The target was a VRR-NUC domain-containing protein from Nevevirus.

Target sequence: MNEAKFQNTVLKPRIKDTFPGCIVMKNDPNIIQGIPDLTVLYQDKYALLEVKKSRTAPHQPNQDYYIEEVQNMGGYARFVYPENIEEVLADMNLWFNK

Starting nanobody, numbered sequentially along the chain: QVQLVESGGGLVRTGGSLRLSCAASGSISRFGSFKWYRQAPGLQREWIATIYRFGGAKYASSVEGRFTGSRENEETVYLYLNNLEPEDTAVYYCEVEQLASGRLYWGQGTQVTVSS

Co-folded model of the target and the binder:
Amino acid sequence: MNEAKFQNTVLKPRIKDTFPGCIVMKNDPNIIQGIPDLTVLYQDKYALLEVKKSRTAPHQPNQDYYIEEVQNMGGYARFVYPENIEEVLADMNLWFNK
Amino acid sequence: QVQLVESGGGLVRTGGSLRLSCAASGSISRFGSFKWYRQAPGLQREWIATIYRFGGAKYASSVEGRFTGSRENEETVYLYLNNLEPEDTAVYYCEVEQLASGRLYWGQGTQVTVSS
């Protein structure tokens, strides 16, 4: 399954089902190169997700950097792919309810 | 570079208890969930527990109620093994994702042997 198909047919629907009423925004890499693909707003928090088609998919420039920077700010950010989606959704649920 | 080290294994009688630990070291990093697996000789590696970053845990049905996981901090988790049975004899491994890179790291394992 390619990255766009995974994001649109699996990940986004699962996020909306798991976090009813959340806002999912697609971030523009042409404005900030390497910015994670998705911002999820839910309750009083946010999560940034970089979507990959697989765990071994190559990373683009600055992707690791922005994930780390958001984490250093105290926010939630990580890579998500088919192999870890269940863990990520469970982890995000705990994050949003902190 | 991340190093992941399991410890606390050993020989124990049926009904006994052990505490395993898994510690990540290396550059300062944020880590996701720690997962525990075990592998008995001649068998496939079996997932047994996930210890989430922000608290809580999930267990395989084969160990639920007997094993308890806890997270001490970003880099260290424990797995408490209670009411051990000979079937629990295995090498126990932990796995963690480094969040900035998305890379998975595994420990070398710690042997648990449960005698009848």

All the structures and effects here came from computational prediction, and real binding may differ.

The first design paired Gly55→Glu in the nanobody's CDR2 with Leu99→Val in CDR3. The glycine had grazed the target's Leu94, and the leucine had rested against its Arg78. The result was a predicted loss of affinity. With no reliable pose, neither mutation could be singled out, and the starting nanobody remained the incumbent.

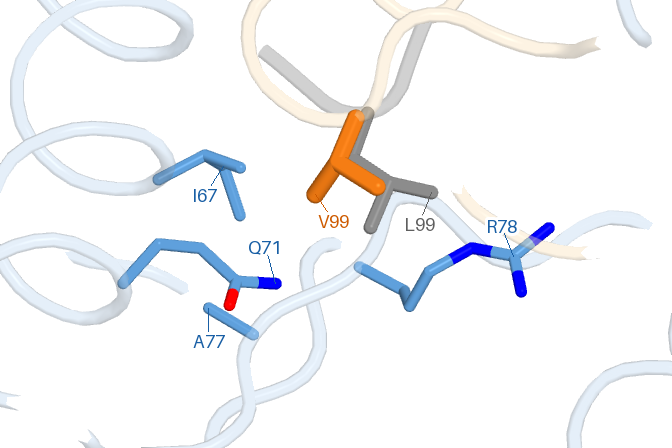
Leu99→Val near the target's Ile67, Gln71 and Arg78, with the old side chain in gray, the new one in orange and target residues in blue. The close-ups each come from a single predicted structure, whose polar contacts are dashed; the text goes by what most predictions agree on, which may be fewer bonds.

Next, that same glycine by the target's Leu94 was changed alone, Gly55→Ile. Predicted affinity fell sharply, and the binder could not be placed with confidence. Glycine permits backbone angles that a branched residue resists, so CDR2 may have needed its flexibility.

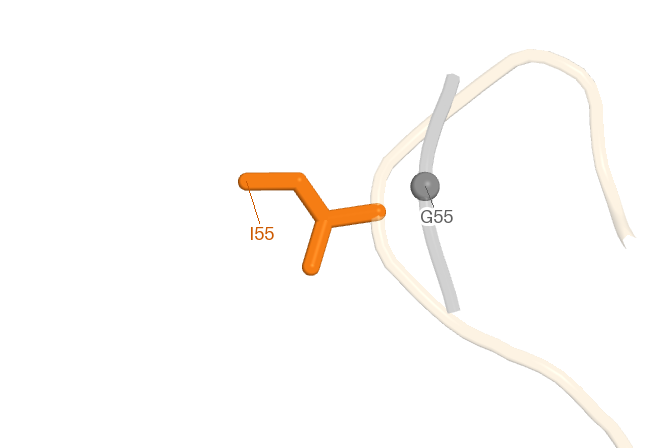
Gly55→Ile laid onto the earlier design's pose, with no target residue close enough to draw.

Arg53→Tyr, also in CDR2, replaced a side chain that only brushed the target's Asp91. This mutation was expected to reduce affinity. No dependable pose emerged, though a rigid ring might have fitted less easily than a flexible chain.

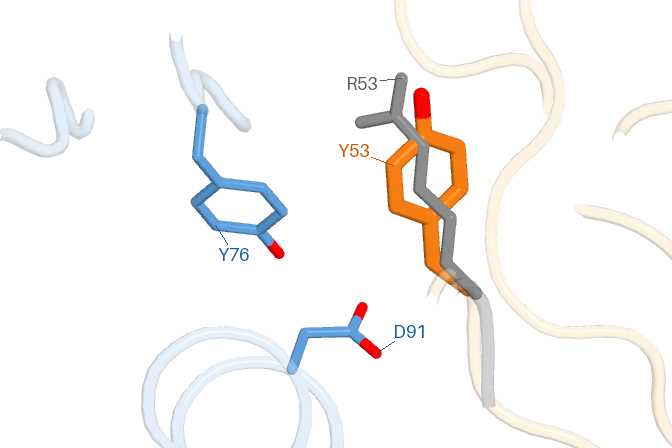
Arg53→Tyr beside the target's Tyr76 and Asp91.

In CDR3, Leu99→Glu came with Ala100→Gln. The leucine had leaned on the target's Arg78, while the alanine lay lightly against Asp64, Ile67, Glu68 and Phe79. Together they brought a predicted loss. One might have pictured the glutamate pairing with Arg78, but there was no trustworthy pose to support that idea.

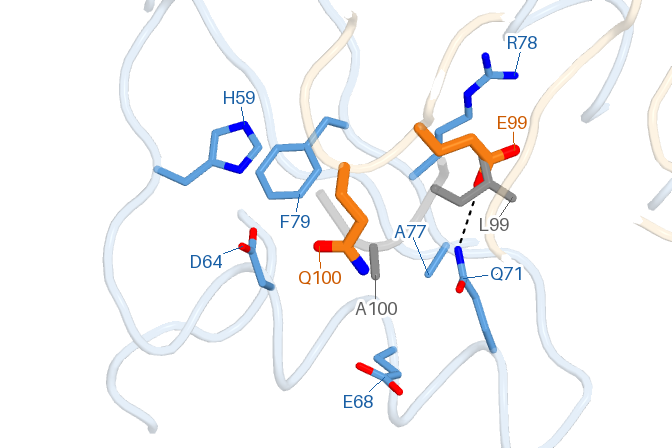
Leu99→Glu and Ala100→Gln among the target's Asp64, Glu68, Arg78 and Phe79.

Another design combined Phe54→Tyr with Ala100→Thr. The CDR2 phenylalanine had packed against the target's Tyr76, Asp91, Trp95 and Lys98, and the alanine had only its glancing contacts. Modelled affinity dropped, and the pose was uncertain. Both side chains had grown, so crowding at either site was possible.

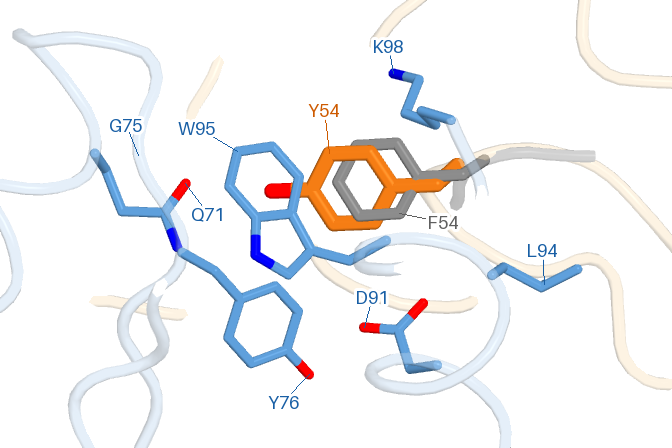
Phe54→Tyr near the target's Tyr76, Asp91, Trp95 and Lys98.

Ser33→Leu and Leu99→Pro followed. In CDR1, the serine had hydrogen-bonded to the target's Glu87 through both side chain and backbone, while Leu99 lay against the target's Arg78. The predicted loss was large, with no convincing pose. Leucine lacks a hydroxyl and proline constrains a loop, and either could have been costly.

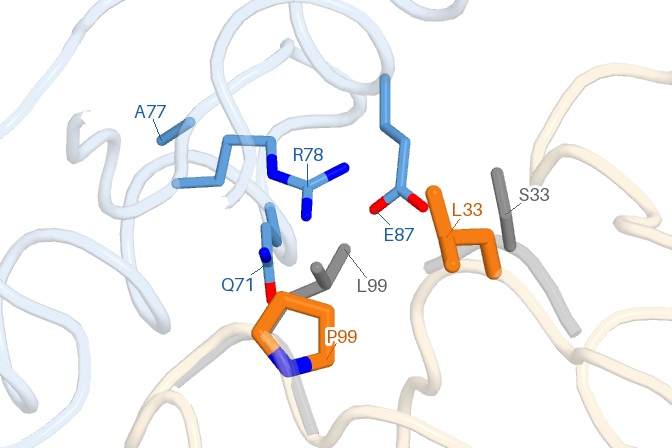
Leu99→Pro and Ser33→Leu with the target's Gln71, Arg78 and Glu87.

Then came Ala100→Lys with Ser101→Met. The alanine had sat near the target's acidic Asp64 and Glu68, and the serine's backbone had hydrogen-bonded to its His59. The pair was expected to reduce affinity. No pose was secure, so whether the lysine could reach those acids remained unknown.

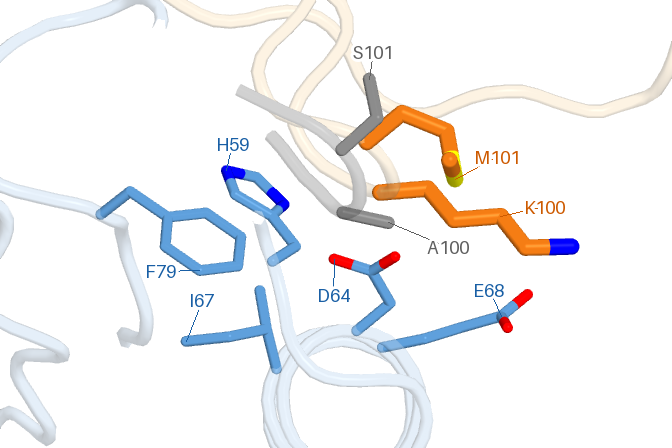
Ala100→Lys and Ser101→Met near the target's His59, Asp64 and Glu68.

Glu97→Lys reversed a charge in CDR3 and was accompanied by Leu99→Val. The glutamate had formed a salt bridge with the target's Arg78 and hydrogen bonds with Tyr81 and Asn84, although it lay near the like-charged Glu87. The leucine had also touched Arg78. Predicted affinity was essentially unchanged, and the incumbent stayed. The pose, however, was different: Lys97 lay against the target's Asn72, and Val99 skimmed the stretch from Gln71 to Gly74. This tie therefore did not show that the original interface tolerated lysine.

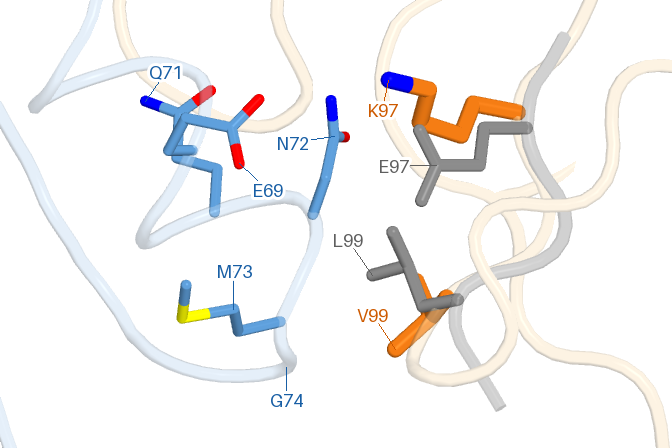
Glu97→Lys and Leu99→Val by the target's Gln71, Asn72 and Met73, with the old binder laid onto the new pose.

Further along CDR3, Gly102→Thr added a side chain where there had been only faint contact with the target's Arg55, His59, Phe79 and Tyr81. It gave a predicted gain and became the incumbent. The threonine hydrogen-bonded to Arg55 and His59 and packed against His59 and Phe79, so its hydroxyl and methyl probably suited this partly polar, partly aromatic patch. Elsewhere, the binder's Arg30 gained a hydrogen bond to the target's Asn72, while Glu97 and Ser101 lost theirs to the target's Asn84 and His59, respectively.

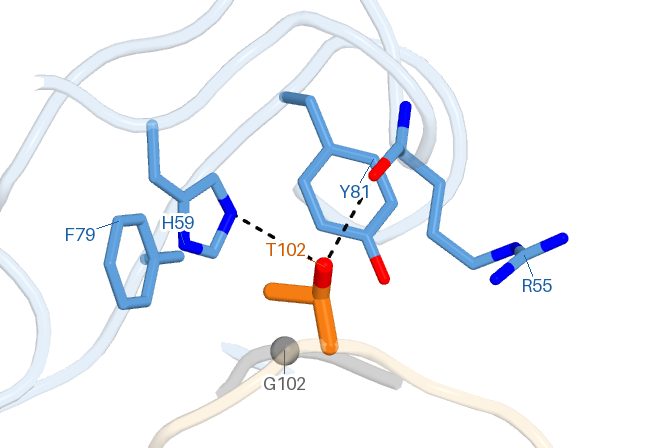
Gly102→Thr among the target's Arg55, His59, Phe79 and Tyr81.

On that background, Ser33→Thr added a methyl to the serine bonded to the target's Glu87. Expected affinity held about level, and the serine was kept. Threonine preserved the side-chain bond but not the backbone one, while the binder's Arg53 gained a backbone bond to the target's Asp91. Either hydroxyl seemed able to serve.

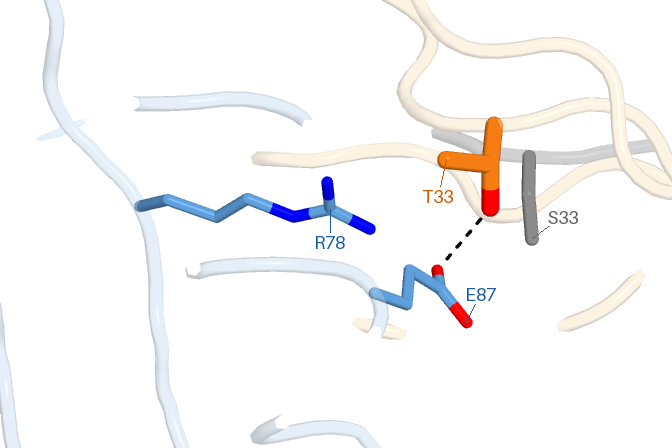
Ser33→Thr beside the target's Arg78 and Glu87.

Thr102→Asn altered the residue that held the target's Arg55, His59 and Phe79. A predicted loss followed. Asparagine still bonded to His59 and packed against Phe79 and Tyr81, but the bonds to Arg55 were gone, plausibly without adequate replacement.

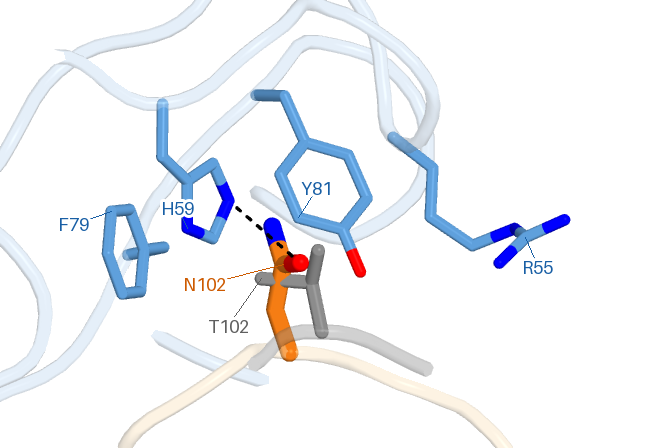
Thr102→Asn with the target's Arg55, His59, Phe79 and Tyr81.

Thr102→Glu put a charge in place of the same threonine, with its bonds to the target's Arg55 and His59. This time predicted affinity scarcely moved, and threonine stayed. Glutamate also let go of Arg55, but it formed a salt bridge with the target's Lys52, bonded to His59 and Tyr81, and packed against His59 and Phe79. Amid other shifts across the interface, that salt bridge may have supplied the compensation asparagine lacked.

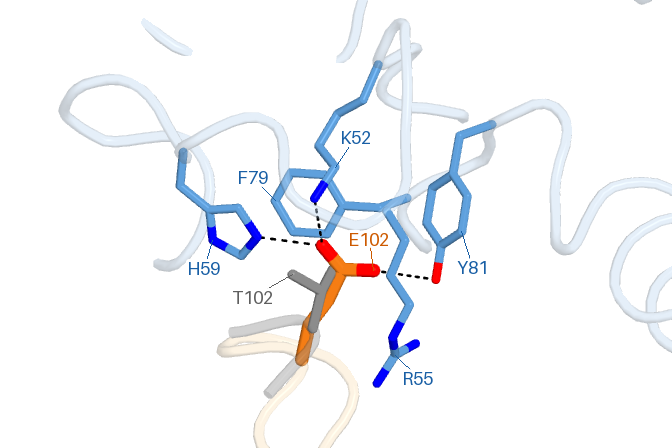
Thr102→Glu near the target's Lys52, Arg55, His59 and Tyr81.

Phe54→Trp was then paired with Thr102→Ile. The phenylalanine had lain against the target's Tyr76, Asp91 and Trp95, and the threonine had bonded to its Arg55 and His59. This design was expected to reduce affinity greatly, and it had no credible pose. Extra bulk in CDR2, the missing hydroxyl in CDR3, or both could have been responsible.

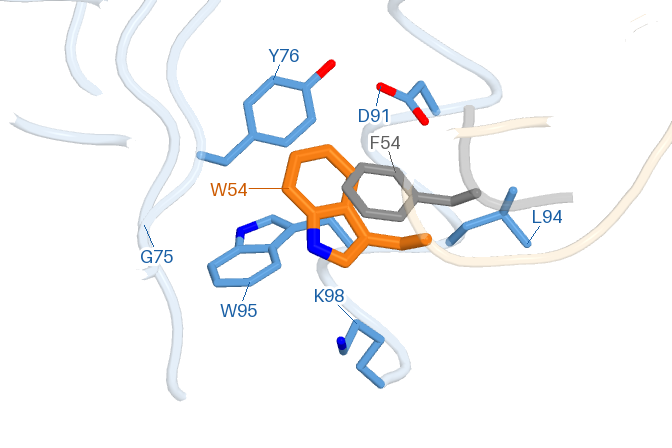
Phe54→Trp near the target's Tyr76, Asp91, Leu94 and Trp95.

Arg53→Gln revisited the CDR2 arginine, which in the incumbent just grazed the target's Gln71 and Asp91. The mutation was expected to enhance affinity and was carried forward alongside Thr102. Glutamine hydrogen-bonded to Gln71 and, through its backbone, to Asp91. The binder's Arg30 also bonded to the backbone of the target's Gln71, and Ala100 settled against the target's Asp64. A modest, flexible amide apparently fitted better than either arginine or tyrosine.

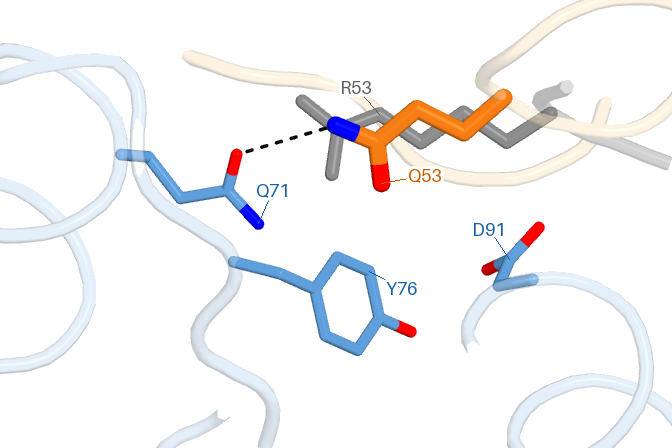
Arg53→Gln with the target's Gln71, Tyr76 and Asp91.

The next design joined Gly32→Ser in CDR1 with Phe54→Ala. The glycine had made no lasting contact, whereas the phenylalanine had packed against the target's Tyr76, Leu94, Trp95 and Lys98. The predicted gain was large, and both mutations entered the incumbent. Ser32 packed against and hydrogen-bonded to the target's Arg78, which Ser33 now bonded to as well. Ala54 still touched the target's Leu94 and Trp95, and its backbone bonded to Asp91 and Lys98. Removing the ring may have let CDR2 sit closer while the serine secured CDR1, but neither mutation was tested alone.

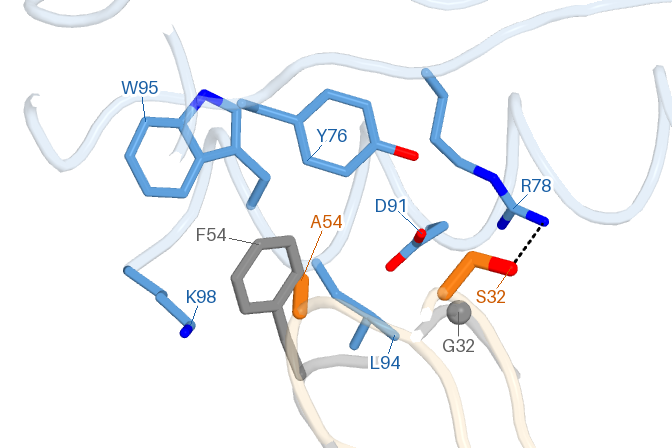
Gly32→Ser and Phe54→Ala with the target's Arg78, Asp91, Leu94, Trp95 and Lys98.

Tyr52→Ala removed another CDR2 ring, while Ser101→Phe added one to CDR3. The tyrosine had stretched along the target's Glu87, Ala90, Asp91 and Leu94, and the serine only brushed its His59. Modelled affinity fell steeply, and the binder's placement became unreliable. Losing the tyrosine's broad contact was a plausible cause, although the phenylalanine could also have interfered.

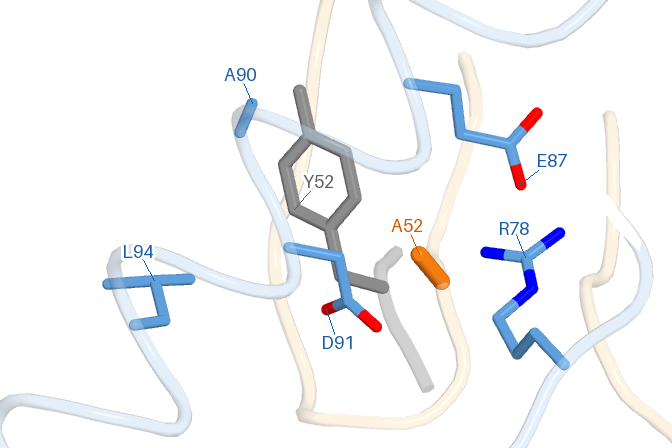
Tyr52→Ala beside the target's Glu87, Ala90, Asp91 and Leu94.

Ala54→Arg lengthened the small residue that touched the target's Leu94 and Trp95 and made backbone bonds to Asp91 and Lys98. It produced a large predicted loss. Arginine kept most of those contacts, packed against Tyr76 and bonded to the backbone of Gly75, but the Lys98 bond disappeared. The binder's Gln53 also lost its hold on the target's Tyr76 and Ala77, and Ser33 its bond to the target's Arg78. The long side chain had probably displaced its neighbors.

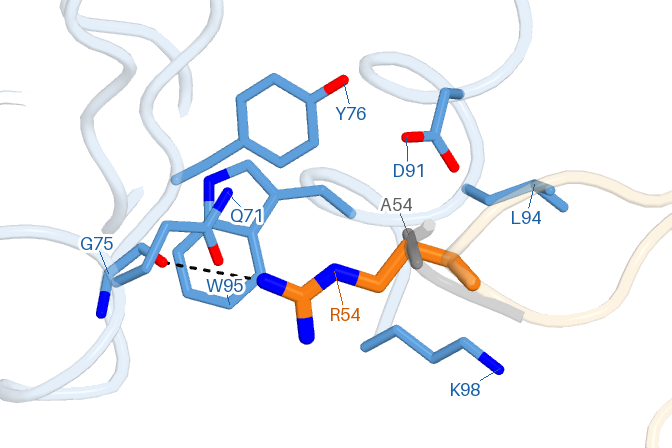
Ala54→Arg among the target's Gly75, Tyr76, Asp91, Trp95 and Lys98.

Ser33→Thr returned, now that the serine hydrogen-bonded to both Arg78 and Glu87 of the target. There was no appreciable change in predicted affinity, so the incumbent stood. Threonine retained both bonds and added packing against Glu87, again suggesting that the hydroxyl mattered more than the methyl.

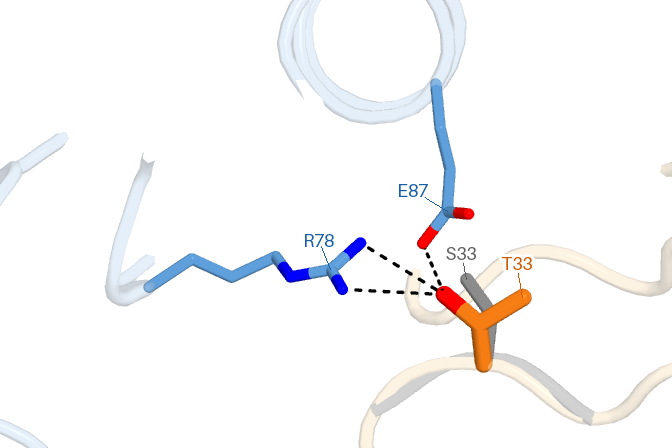
Ser33→Thr with the target's Arg78 and Glu87.

The best design overall thus carried Gly32→Ser, Arg53→Gln, Phe54→Ala and Gly102→Thr. It had a confidently modelled interface and a large predicted gain in affinity over the start.

Final sequence: QVQLVESGGGLVRTGGSLRLSCAASGSISRFSSFKWYRQAPGLQREWIATIYQAGGAKYASSVEGRFTGSRENEETVYLYLNNLEPEDTAVYYCEVEQLASTRLYWGQGTQVTVSS

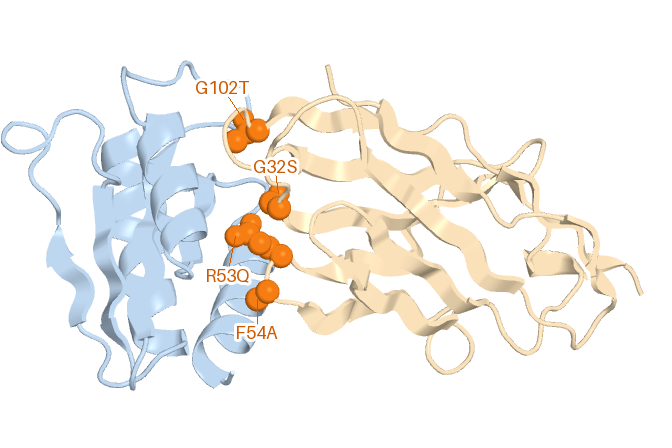
The whole final complex, with the target in pale blue, the binder in pale orange and the side chains that differ from the start as orange spheres.

So what did this target want from a binder? In CDR1, the predictions favored small hydroxyl side chains facing the target's Arg78 and Glu87: serine at 32, and serine or threonine at 33. Beside them, and never varied, Lys35 formed a salt bridge with the target's Glu87, and Arg30 engaged its Gln71 and Asn72.

In CDR2, they favored keeping Tyr52 along the target helix bearing Ala90, Asp91 and Leu94, with glutamine at 53 to reach the target's Gln71 and Ala77. They also favored a small residue at 54, whose backbone could meet the target's Asp91 and Lys98, and glycine at 55.

In CDR3, the preference at 102 was for a polar residue that could pack against the target's Phe79 and also engage a basic neighbor, as threonine did with Arg55 or glutamate with Lys52. The best design retained Glu97, Leu99, Ala100 and Leu104, against the target's Tyr81, Arg78, Asp64 and Arg55, respectively.

The predictions argued against tyrosine at 53, arginine at 54, isoleucine at 55 and asparagine at 102. Larger residues at 100 and 101 also looked unpromising, though they appeared only in paired mutations. On the whole, the modelled interface favored compact side chains with well-placed hydrogen bonds over added bulk.